# Reshaping a nanobody against serine acetyltransferase

The target is serine acetyltransferase from an unclassified Methylobacterium, possibly just one domain of the enzyme. The site is a largely hydrophobic surface of strands and loops, with polar and charged groups alongside.

Target sequence: MSSKWVLSWSQMRDGLRADKEHWKRRGISLPQLHRGYHAIVLYRLARLAHECGFKFIGWGIWIFNNIWTKADLPPSSKIGRGLFLPHPIGVVISGAIGCNAYIGMQVGVGGLLKAPERDIGGGPGLPVIGNNVIIEPRVLVLGLVQISDNITINPGSIILNDINQNNQI

Starting nanobody: EVQLVESGGGLVQPGGSLRLSCAASGRTSSIDIMGWFRQAPGQEREFVALIIVGSDVTDYSDSAKGRFTISRDNAKNTVYLQMNSLKPEDTGVYFCAAQTFRGGFRDYWGQGTQVTVSS

The predicted pose of the binder on its target:
Amino acid sequence: MSSKWVLSWSQMRDGLRADKEHWKRRGISLPQLHRGYHAIVLYRLARLAHECGFKFIGWGIWIFNNIWTKADLPPSSKIGRGLFLPHPIGVVISGAIGCNAYIGMQVGVGGLLKAPERDIGGGPGLPVIGNNVIIEPRVLVLGLVQISDNITINPGSIILNDINQNNQI
Amino acid sequence: EVQLVESGGGLVQPGGSLRLSCAASGRTSSIDIMGWFRQAPGQEREFVALIIVGSDVTDYSDSAKGRFTISRDNAKNTVYLQMNSLKPEDTGVYFCAAQTFRGGFRDYWGQGTQVTVSS
């Protein structure tokens, strides 16, 4: 019990440090004044509660986050360190995203219409997105989609198939 | 909640055409994706086609590409599947489906309409 919550706390602190570093690299010296940064902090707090077995508290923080920032970042989602989310409005992330991601406004990452579903690492039927990706505004990434590291996805794109450096859009 | 009602199924000869309709009712303004799935007896439900609401983006299964066309009537909240060059392999129950993103991802399904391709 104590070792699990110590690791979860450590992971949250490391995540928040990397988040702040990414925001500063983007030219934002006081990330704590931005609702996008609040969305990230609230997500990581909800995630901590979820991992420590306080799932109702995690859901409560998730609901508050959605009300406050207009982002839908469930604690079950696996979002890596160093997230940059300058405009949280309309963002929905269900699945897995690696480290140092840029996520534009109104980006949707989630499941597609269903029959029984495989889990490729993001949860049943959910996408897996790699490290250092740039997902421009209004992009949708839906279903069992794997996006490789270091990919940039142009605004308004709708992604229904895997993307790697050979077929970038 | 969203309710979906399919219509237009029936018996058709190989090489024939059929047009399926799916009318959505309820909180339809939240629907982001509509599509069609089918299930043959003893088989798993399989994807046929989908359309992204508010854009012209469509996607088709390999078996549907080139023969089937999905379209939408925004005024009536109705999605159509035009099925041409039908084969006996297309026989099954066709289900309309809808998906929302508001408040998380939610799926809605119709009860299905039977399509039979037989001489």

Every structure and outcome here is a computational prediction of binding, with nothing measured. Numbering runs sequentially along each chain, without an antibody scheme. Each step modifies the incumbent, the best nanobody so far, and is compared with it.

At the start, CDR3 lies across the target's Val92, Leu140 and Leu142, while its Gln99 hydrogen-bonds to the target backbone at Gly111 and Leu113. CDR2 covers the target's Leu112, Ile158 and Leu160, and the framework meets Leu113 and Lys114.

## Step 1: Phe101 to Leu, Phe105 to Gln, Asp107 to Glu

These CDR3 substitutions give a large predicted gain, and all are carried forward. Phe101 lies on the target's Leu140 and Leu142, whereas Leu101 moves to Val92 and Gly108; the nanobody's Ile33 and Arg102 take over the vacated leucines. Gln105 keeps the phenylalanine's contact with the target's Val92 and adds hydrogen bonds to Asp72 and Ser94, so an amide plausibly suits this partly polar spot. Residue 107 moves from the target's Lys114 to Leu113. The credit cannot be assigned to one substitution.

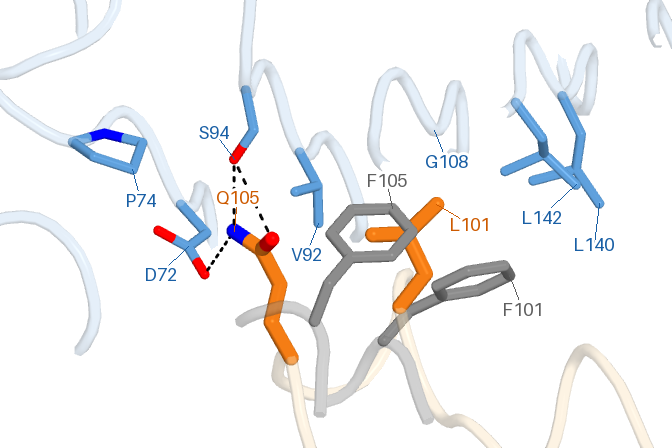
Phe105 to Gln and Phe101 to Leu near target Asp72, Val92, Ser94 and Leu142, with old side chains gray, new ones orange and target residues blue. These views use one predicted model apiece and draw its polar contacts as dashes; only those that persist from model to model count as bonds in the text.

## Step 2: Leu101 to Phe, Arg102 to Ser

The pair comes out far behind in the prediction. Arg102 stretches along the target's Gln106, Val107, Gly108 and Leu140, hydrogen-bonding to the Gln106 backbone; the short serine holds no steady contact. Phe101 finds the target's Val92 and Leu142, apparently too little compensation, and Gln105 loses its bond to the target's Asp72.

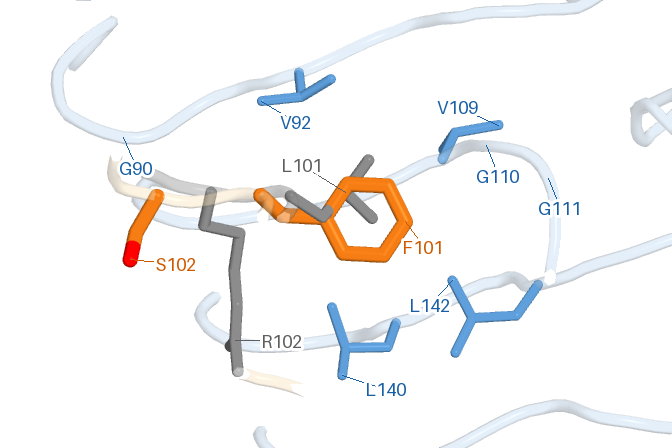
Leu101 to Phe and Arg102 to Ser, with target Val92, Leu140 and Leu142.

## Step 3: Val53 to Trp, Ser55 to Gly

A predicted loss follows these CDR2 substitutions. Neither valine nor tryptophan at 53 engages the target steadily, and glycine gives up only a grazing contact with the target's Ile158. The nanobody's Ile52 even gains the target's Leu160, so the contacts leave the loss unexplained.

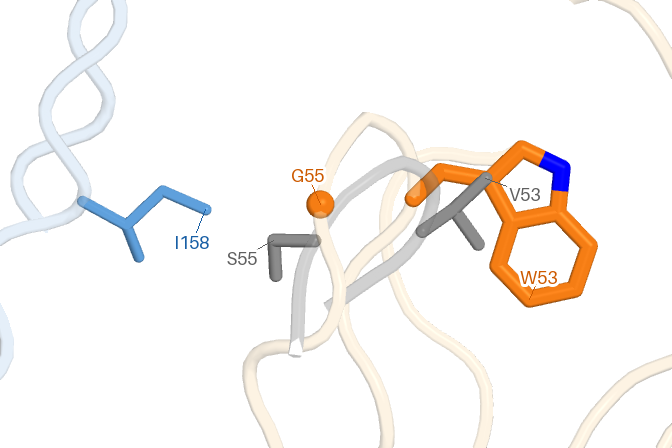
Ser55 to Gly and Val53 to Trp, with target Ile158.

## Step 4: Leu101 to Phe, Arg102 to Gly, Gln105 to Gly

The predicted loss is large. Phe101 returns to the target's Leu140 and Leu142, but the glycines give up the arginine's packing and the glutamine's hydrogen bonds, and the pose shifts. Removing those side chains probably leaves CDR3 both less anchored and more flexible.

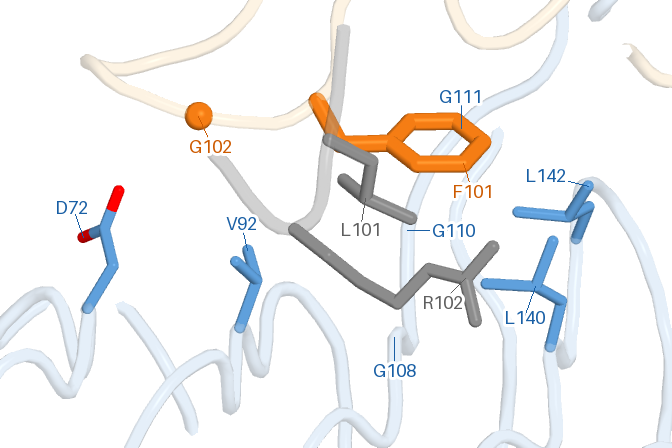
Leu101 to Phe and Arg102 to Gly, with target Asp72, Val92, Leu140 and Leu142.

## Step 5: Asp59 to Val, Arg102 to Val

The two valines fall far behind in the prediction. In the incumbent, CDR2's Asp59 forms a salt bridge with the target's Lys114, which valine cannot do. The nanobody shifts, and its Phe47 and Leu50 also leave that lysine. Val102 only brushes the target's Gly90 and Val92, so either substitution could be responsible.

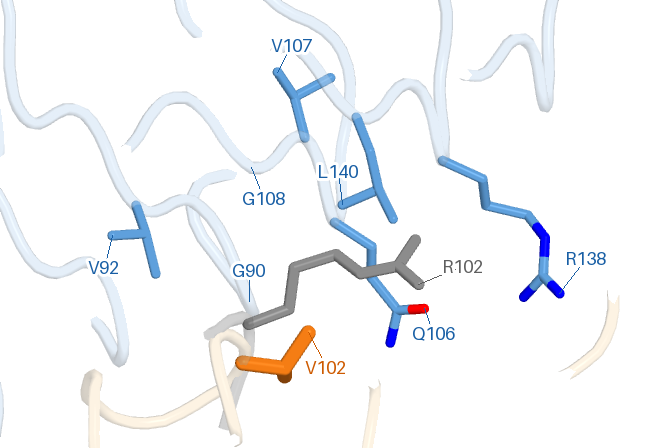
Arg102 to Val, with target Gly90, Val92, Gln106 and Leu140.

## Step 6: Ser55 to Ala, Leu101 to Gly, Arg102 to Lys

This combination brings a large predicted loss. Ala55 skims the target's Ile158 as serine does, and Lys102 mimics arginine fairly well, reaching the target's Gln106, Gly108 and Leu140. Gly101, however, scarcely meets the target's Val92, and Gln105 loses both that valine and Asp72. The missing leucine is a plausible cause, though it is not isolated.

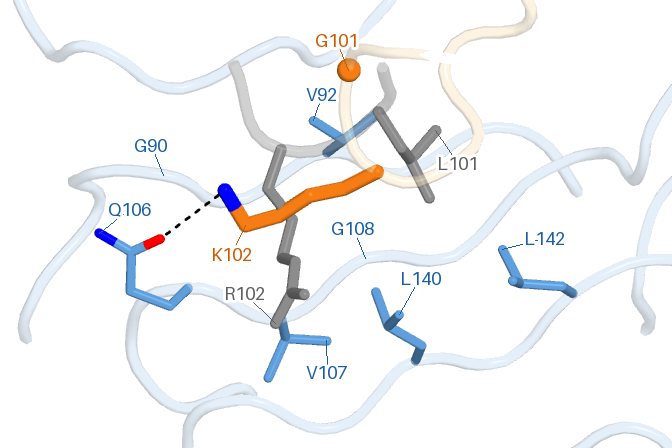
Arg102 to Lys and Leu101 to Gly, with target Val92, Gln106, Gly108 and Leu140.

## Step 7: Ile33 to Leu, Ile52 to Leu

The two leucines come out far behind, with no reliable binding pose predicted. Ile33 in CDR1 rests on the target's Leu112 and Leu142, and Ile52 in CDR2 on Ile158. Leucine is similarly hydrophobic but branches farther from the backbone, which suggests that shape matters at one or both positions.

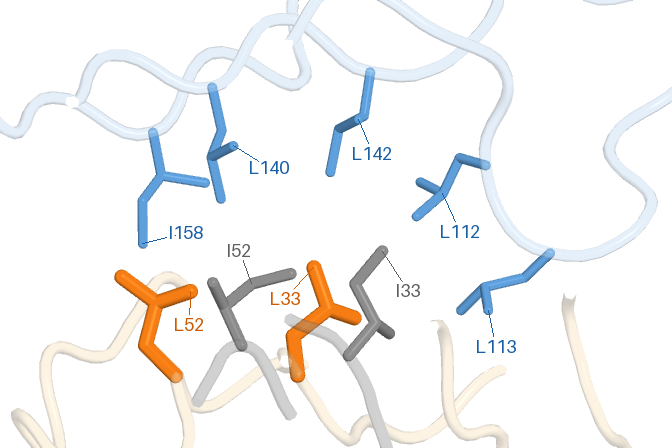
Ile52 to Leu and Ile33 to Leu, with target Leu112, Leu142 and Ile158.

## Step 8: Val57 to Arg, Asp59 to Glu

Lengthening these CDR2 side chains produces a large predicted loss. Arg57 keeps valine's contact with the target's Ile158. Glu59 preserves the charge, yet lies against the target's Leu160 and gives up the Lys114 salt bridge, hinting that reach matters too. In CDR3, Arg102 and Gln105 also lose hydrogen bonds.

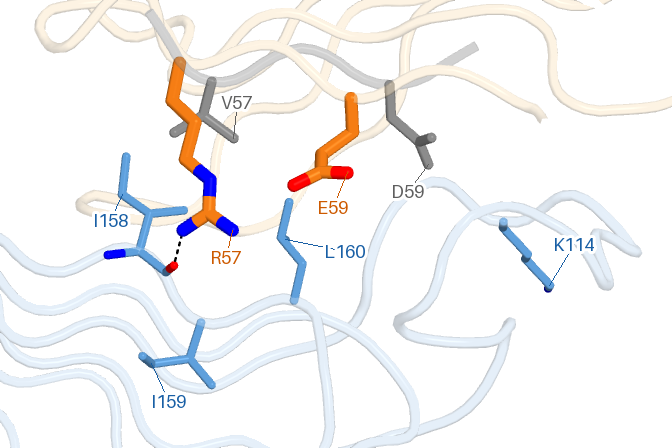
Val57 to Arg and Asp59 to Glu, with target Lys114, Ile158 and Leu160.

## Step 9: Leu101 to Phe, Gln105 to Phe

Restoring both phenylalanines puts the design far behind in the prediction. The rings resume their original contacts, the glutamine's bonds to the target's Asp72 and Ser94 disappear, and Arg102 leaves the target's Leu140. Since Glu107 remains, it seems insufficient alone to explain the gain in step 1.

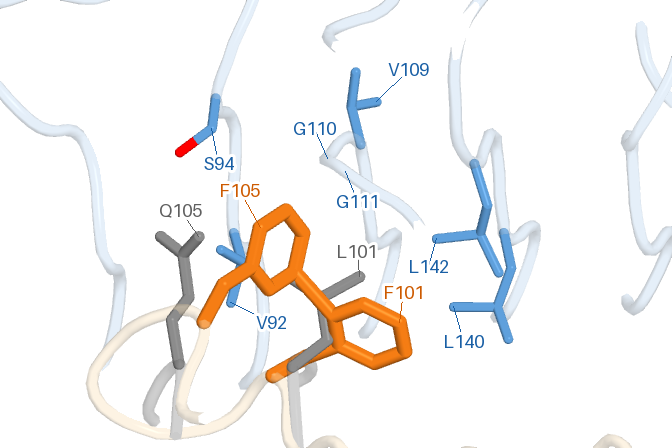
Leu101 to Phe and Gln105 to Phe, with target Val92, Ser94, Leu140 and Leu142.

## Step 10: Asp59 to Glu, Arg102 to Lys, Glu107 to Met

Together these yield a large predicted loss. Glu59 again misses the salt bridge, and this time Lys102 only grazes the target's Gly90 and Val92. Met107 keeps the target's Leu113 and adds Lys114, but that packing apparently cannot offset the lost polar contacts, which include Gln105's bonds to the target's Asp72 and Ser94.

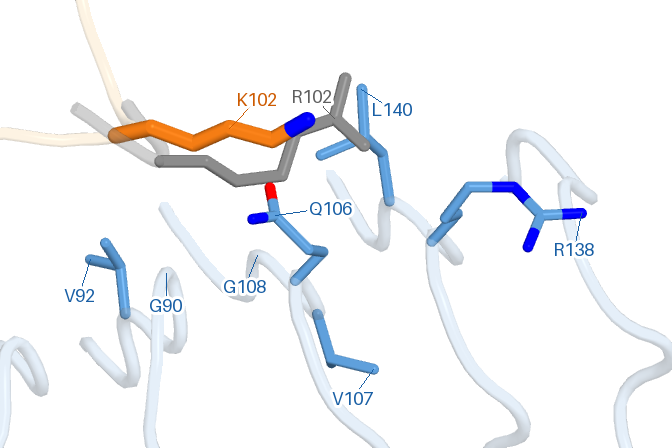
Arg102 to Lys, with target Gly90, Val92, Gln106 and Leu140.

## Step 11: Ile52 to Met, Leu101 to Ala, Glu107 to Lys

The variant comes out behind in the prediction. Met52 retains the target's Ile158 and Lys107 retains Leu113, while the small Ala101 trades Val92 and Gly108 for Leu142. The nanobody's Ile33 and Val57 lose hydrophobic contacts and Gln105 loses a hydrogen bond, suggesting a looser fit overall.

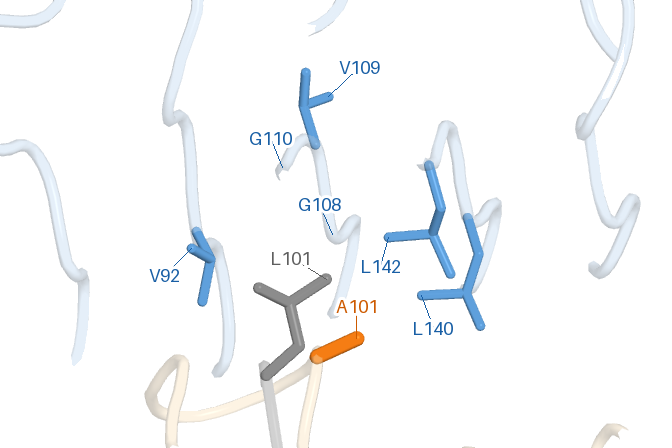
Leu101 to Ala, with target Val92, Gly108 and Leu142.

## Step 12: Gly54 to Asn, Arg102 to Thr, Gln105 to Phe

The result is a large predicted loss. Position 54 makes no steady contact either way, and Thr102 replaces none of the arginine's. Phe105 spreads over the target's Val92, Val109 to Gly111 and Leu142, but cannot make the amide's hydrogen bonds, and Leu101 loses its partners. The ring may be crowding its neighbor.

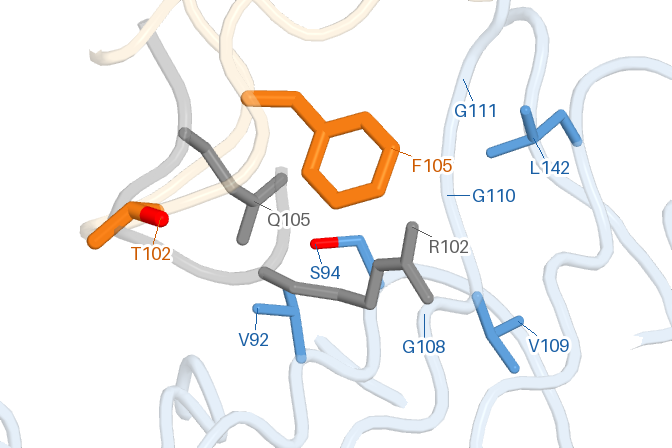
Gln105 to Phe and Arg102 to Thr, with target Val92, Ser94, Gly110 and Leu142.

## Step 13: Leu50 to Arg, Ile52 to Lys

These CDR2 substitutions give a large predicted loss and no dependable pose. Leu50 normally lies against the target's Lys114, and Ile52 against Ile158. Positive charges beside a lysine and a hydrophobic side chain would plausibly incur both repulsion and a cost for shedding water.

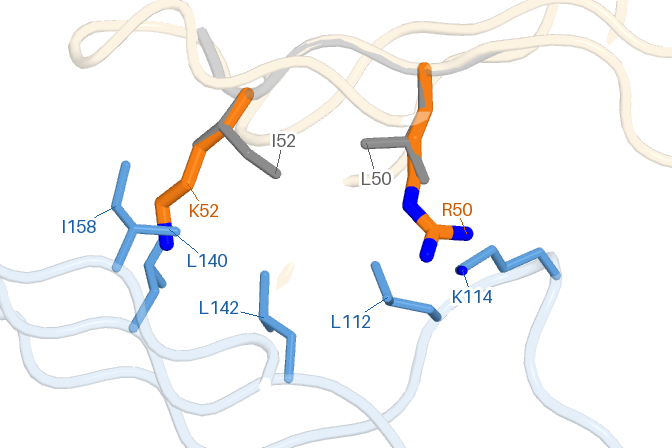
Leu50 to Arg and Ile52 to Lys, with the variant laid onto the earlier pose beside target Leu112, Lys114 and Ile158.

## Step 14: Thr100 to Val, Arg102 to Tyr

This CDR3 pair comes out ahead in the prediction and becomes the incumbent. Tyr102 leaves the arginine's track to lie on the target's Asn66, Asp72 and Val92, hydrogen-bonding to Asn66; a ring tipped with a hydroxyl suits such a mixed surface. The loop rearranges: Leu101 moves onto the target's Leu142, and the Gly103 backbone replaces Gln105 in bonding to the target's Asp72. Neither residue at 100 makes steady contact, so tyrosine is the likelier contributor, though valine could influence loop shape.

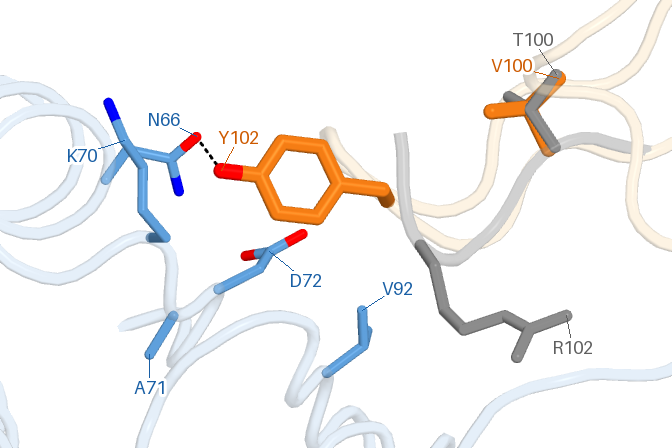
Arg102 to Tyr and Thr100 to Val, with the old binder laid onto the new pose beside target Asn66, Asp72 and Val92.

## Step 15: Ile33 to Ser, Val57 to Ser, Tyr102 to Thr

Shrinking these side chains causes a large predicted loss. Ser33 gives up isoleucine's packing on the target's Leu112 and Leu142, Ser57 hardly reaches Ile158, and Thr102 loses the bond to Asn66. Small polar residues probably leave these surfaces poorly covered.

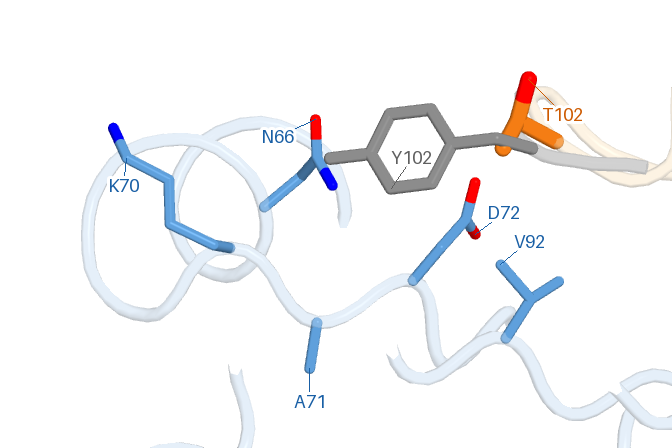
Tyr102 to Thr, with target Asn66, Asp72 and Val92.

## Step 16: Ala97 to Gly, Leu101 to Thr

The prediction places this pair far behind, without a trustworthy pose. In the incumbent, Ala97 touches the target's Leu113 and Leu101 covers Gly110 and Leu142. Both substitutions remove nonpolar surface, and glycine may also loosen the base of CDR3.

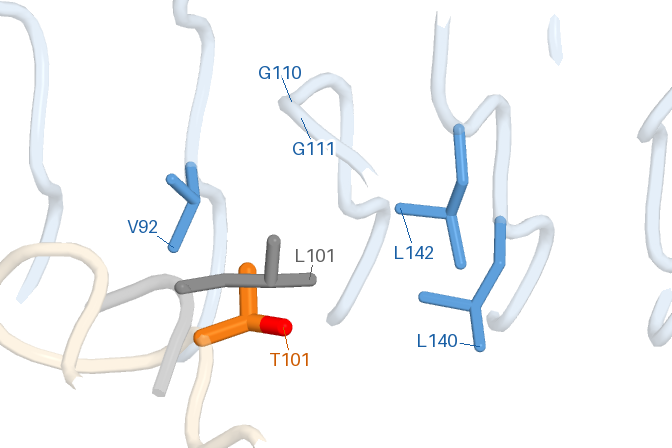
Leu101 to Thr, with target Val92, Gly110 and Leu142.

## The resulting design

The best design comes from step 14, carrying Val100, Leu101, Tyr102, Gln105 and Glu107. It is far ahead of the start in the prediction, with a confidently modelled interface.

Final nanobody: EVQLVESGGGLVQPGGSLRLSCAASGRTSSIDIMGWFRQAPGQEREFVALIIVGSDVTDYSDSAKGRFTISRDNAKNTVYLQMNSLKPEDTGVYFCAAQVLYGGQREYWGQGTQVTVSS

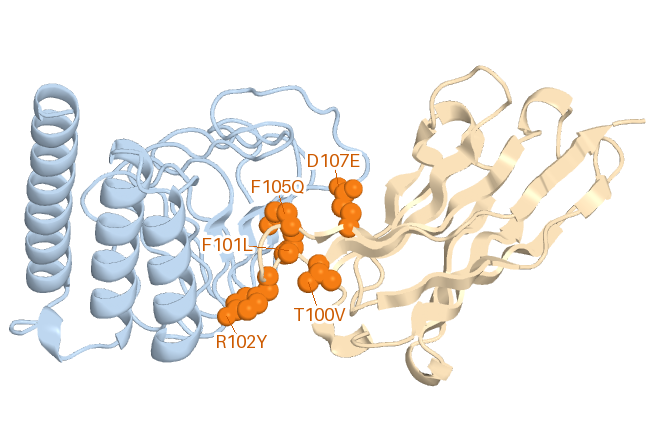
The final complex, with the target pale blue, the binder pale orange and side chains that differ from the start as orange spheres.

## What this target wants

The predictions favor aliphatic side chains over the target's hydrophobic patches: Ile33 and Leu101 on Leu142, Ile33 and Leu50 on Leu112, Ile52 and Val57 on Ile158, and Ala97 with Phe37 on Leu113. They also favor well-placed polar groups: Asp59 paired with the target's Lys114, Gln99 and Gln105 bonded to the target backbone around Gly111, and Gln105 to Ser94. Position 102 does best with a large side chain that both packs and hydrogen-bonds, especially tyrosine at the target's Asn66.

With the caution that substitutions were always tested in combination, the predictions argue against small residues at 101 or 102, phenylalanine at 101 or 105, positive charges at 50 and 52, and even conservative changes such as glutamate at 59 or leucines at 33 and 52.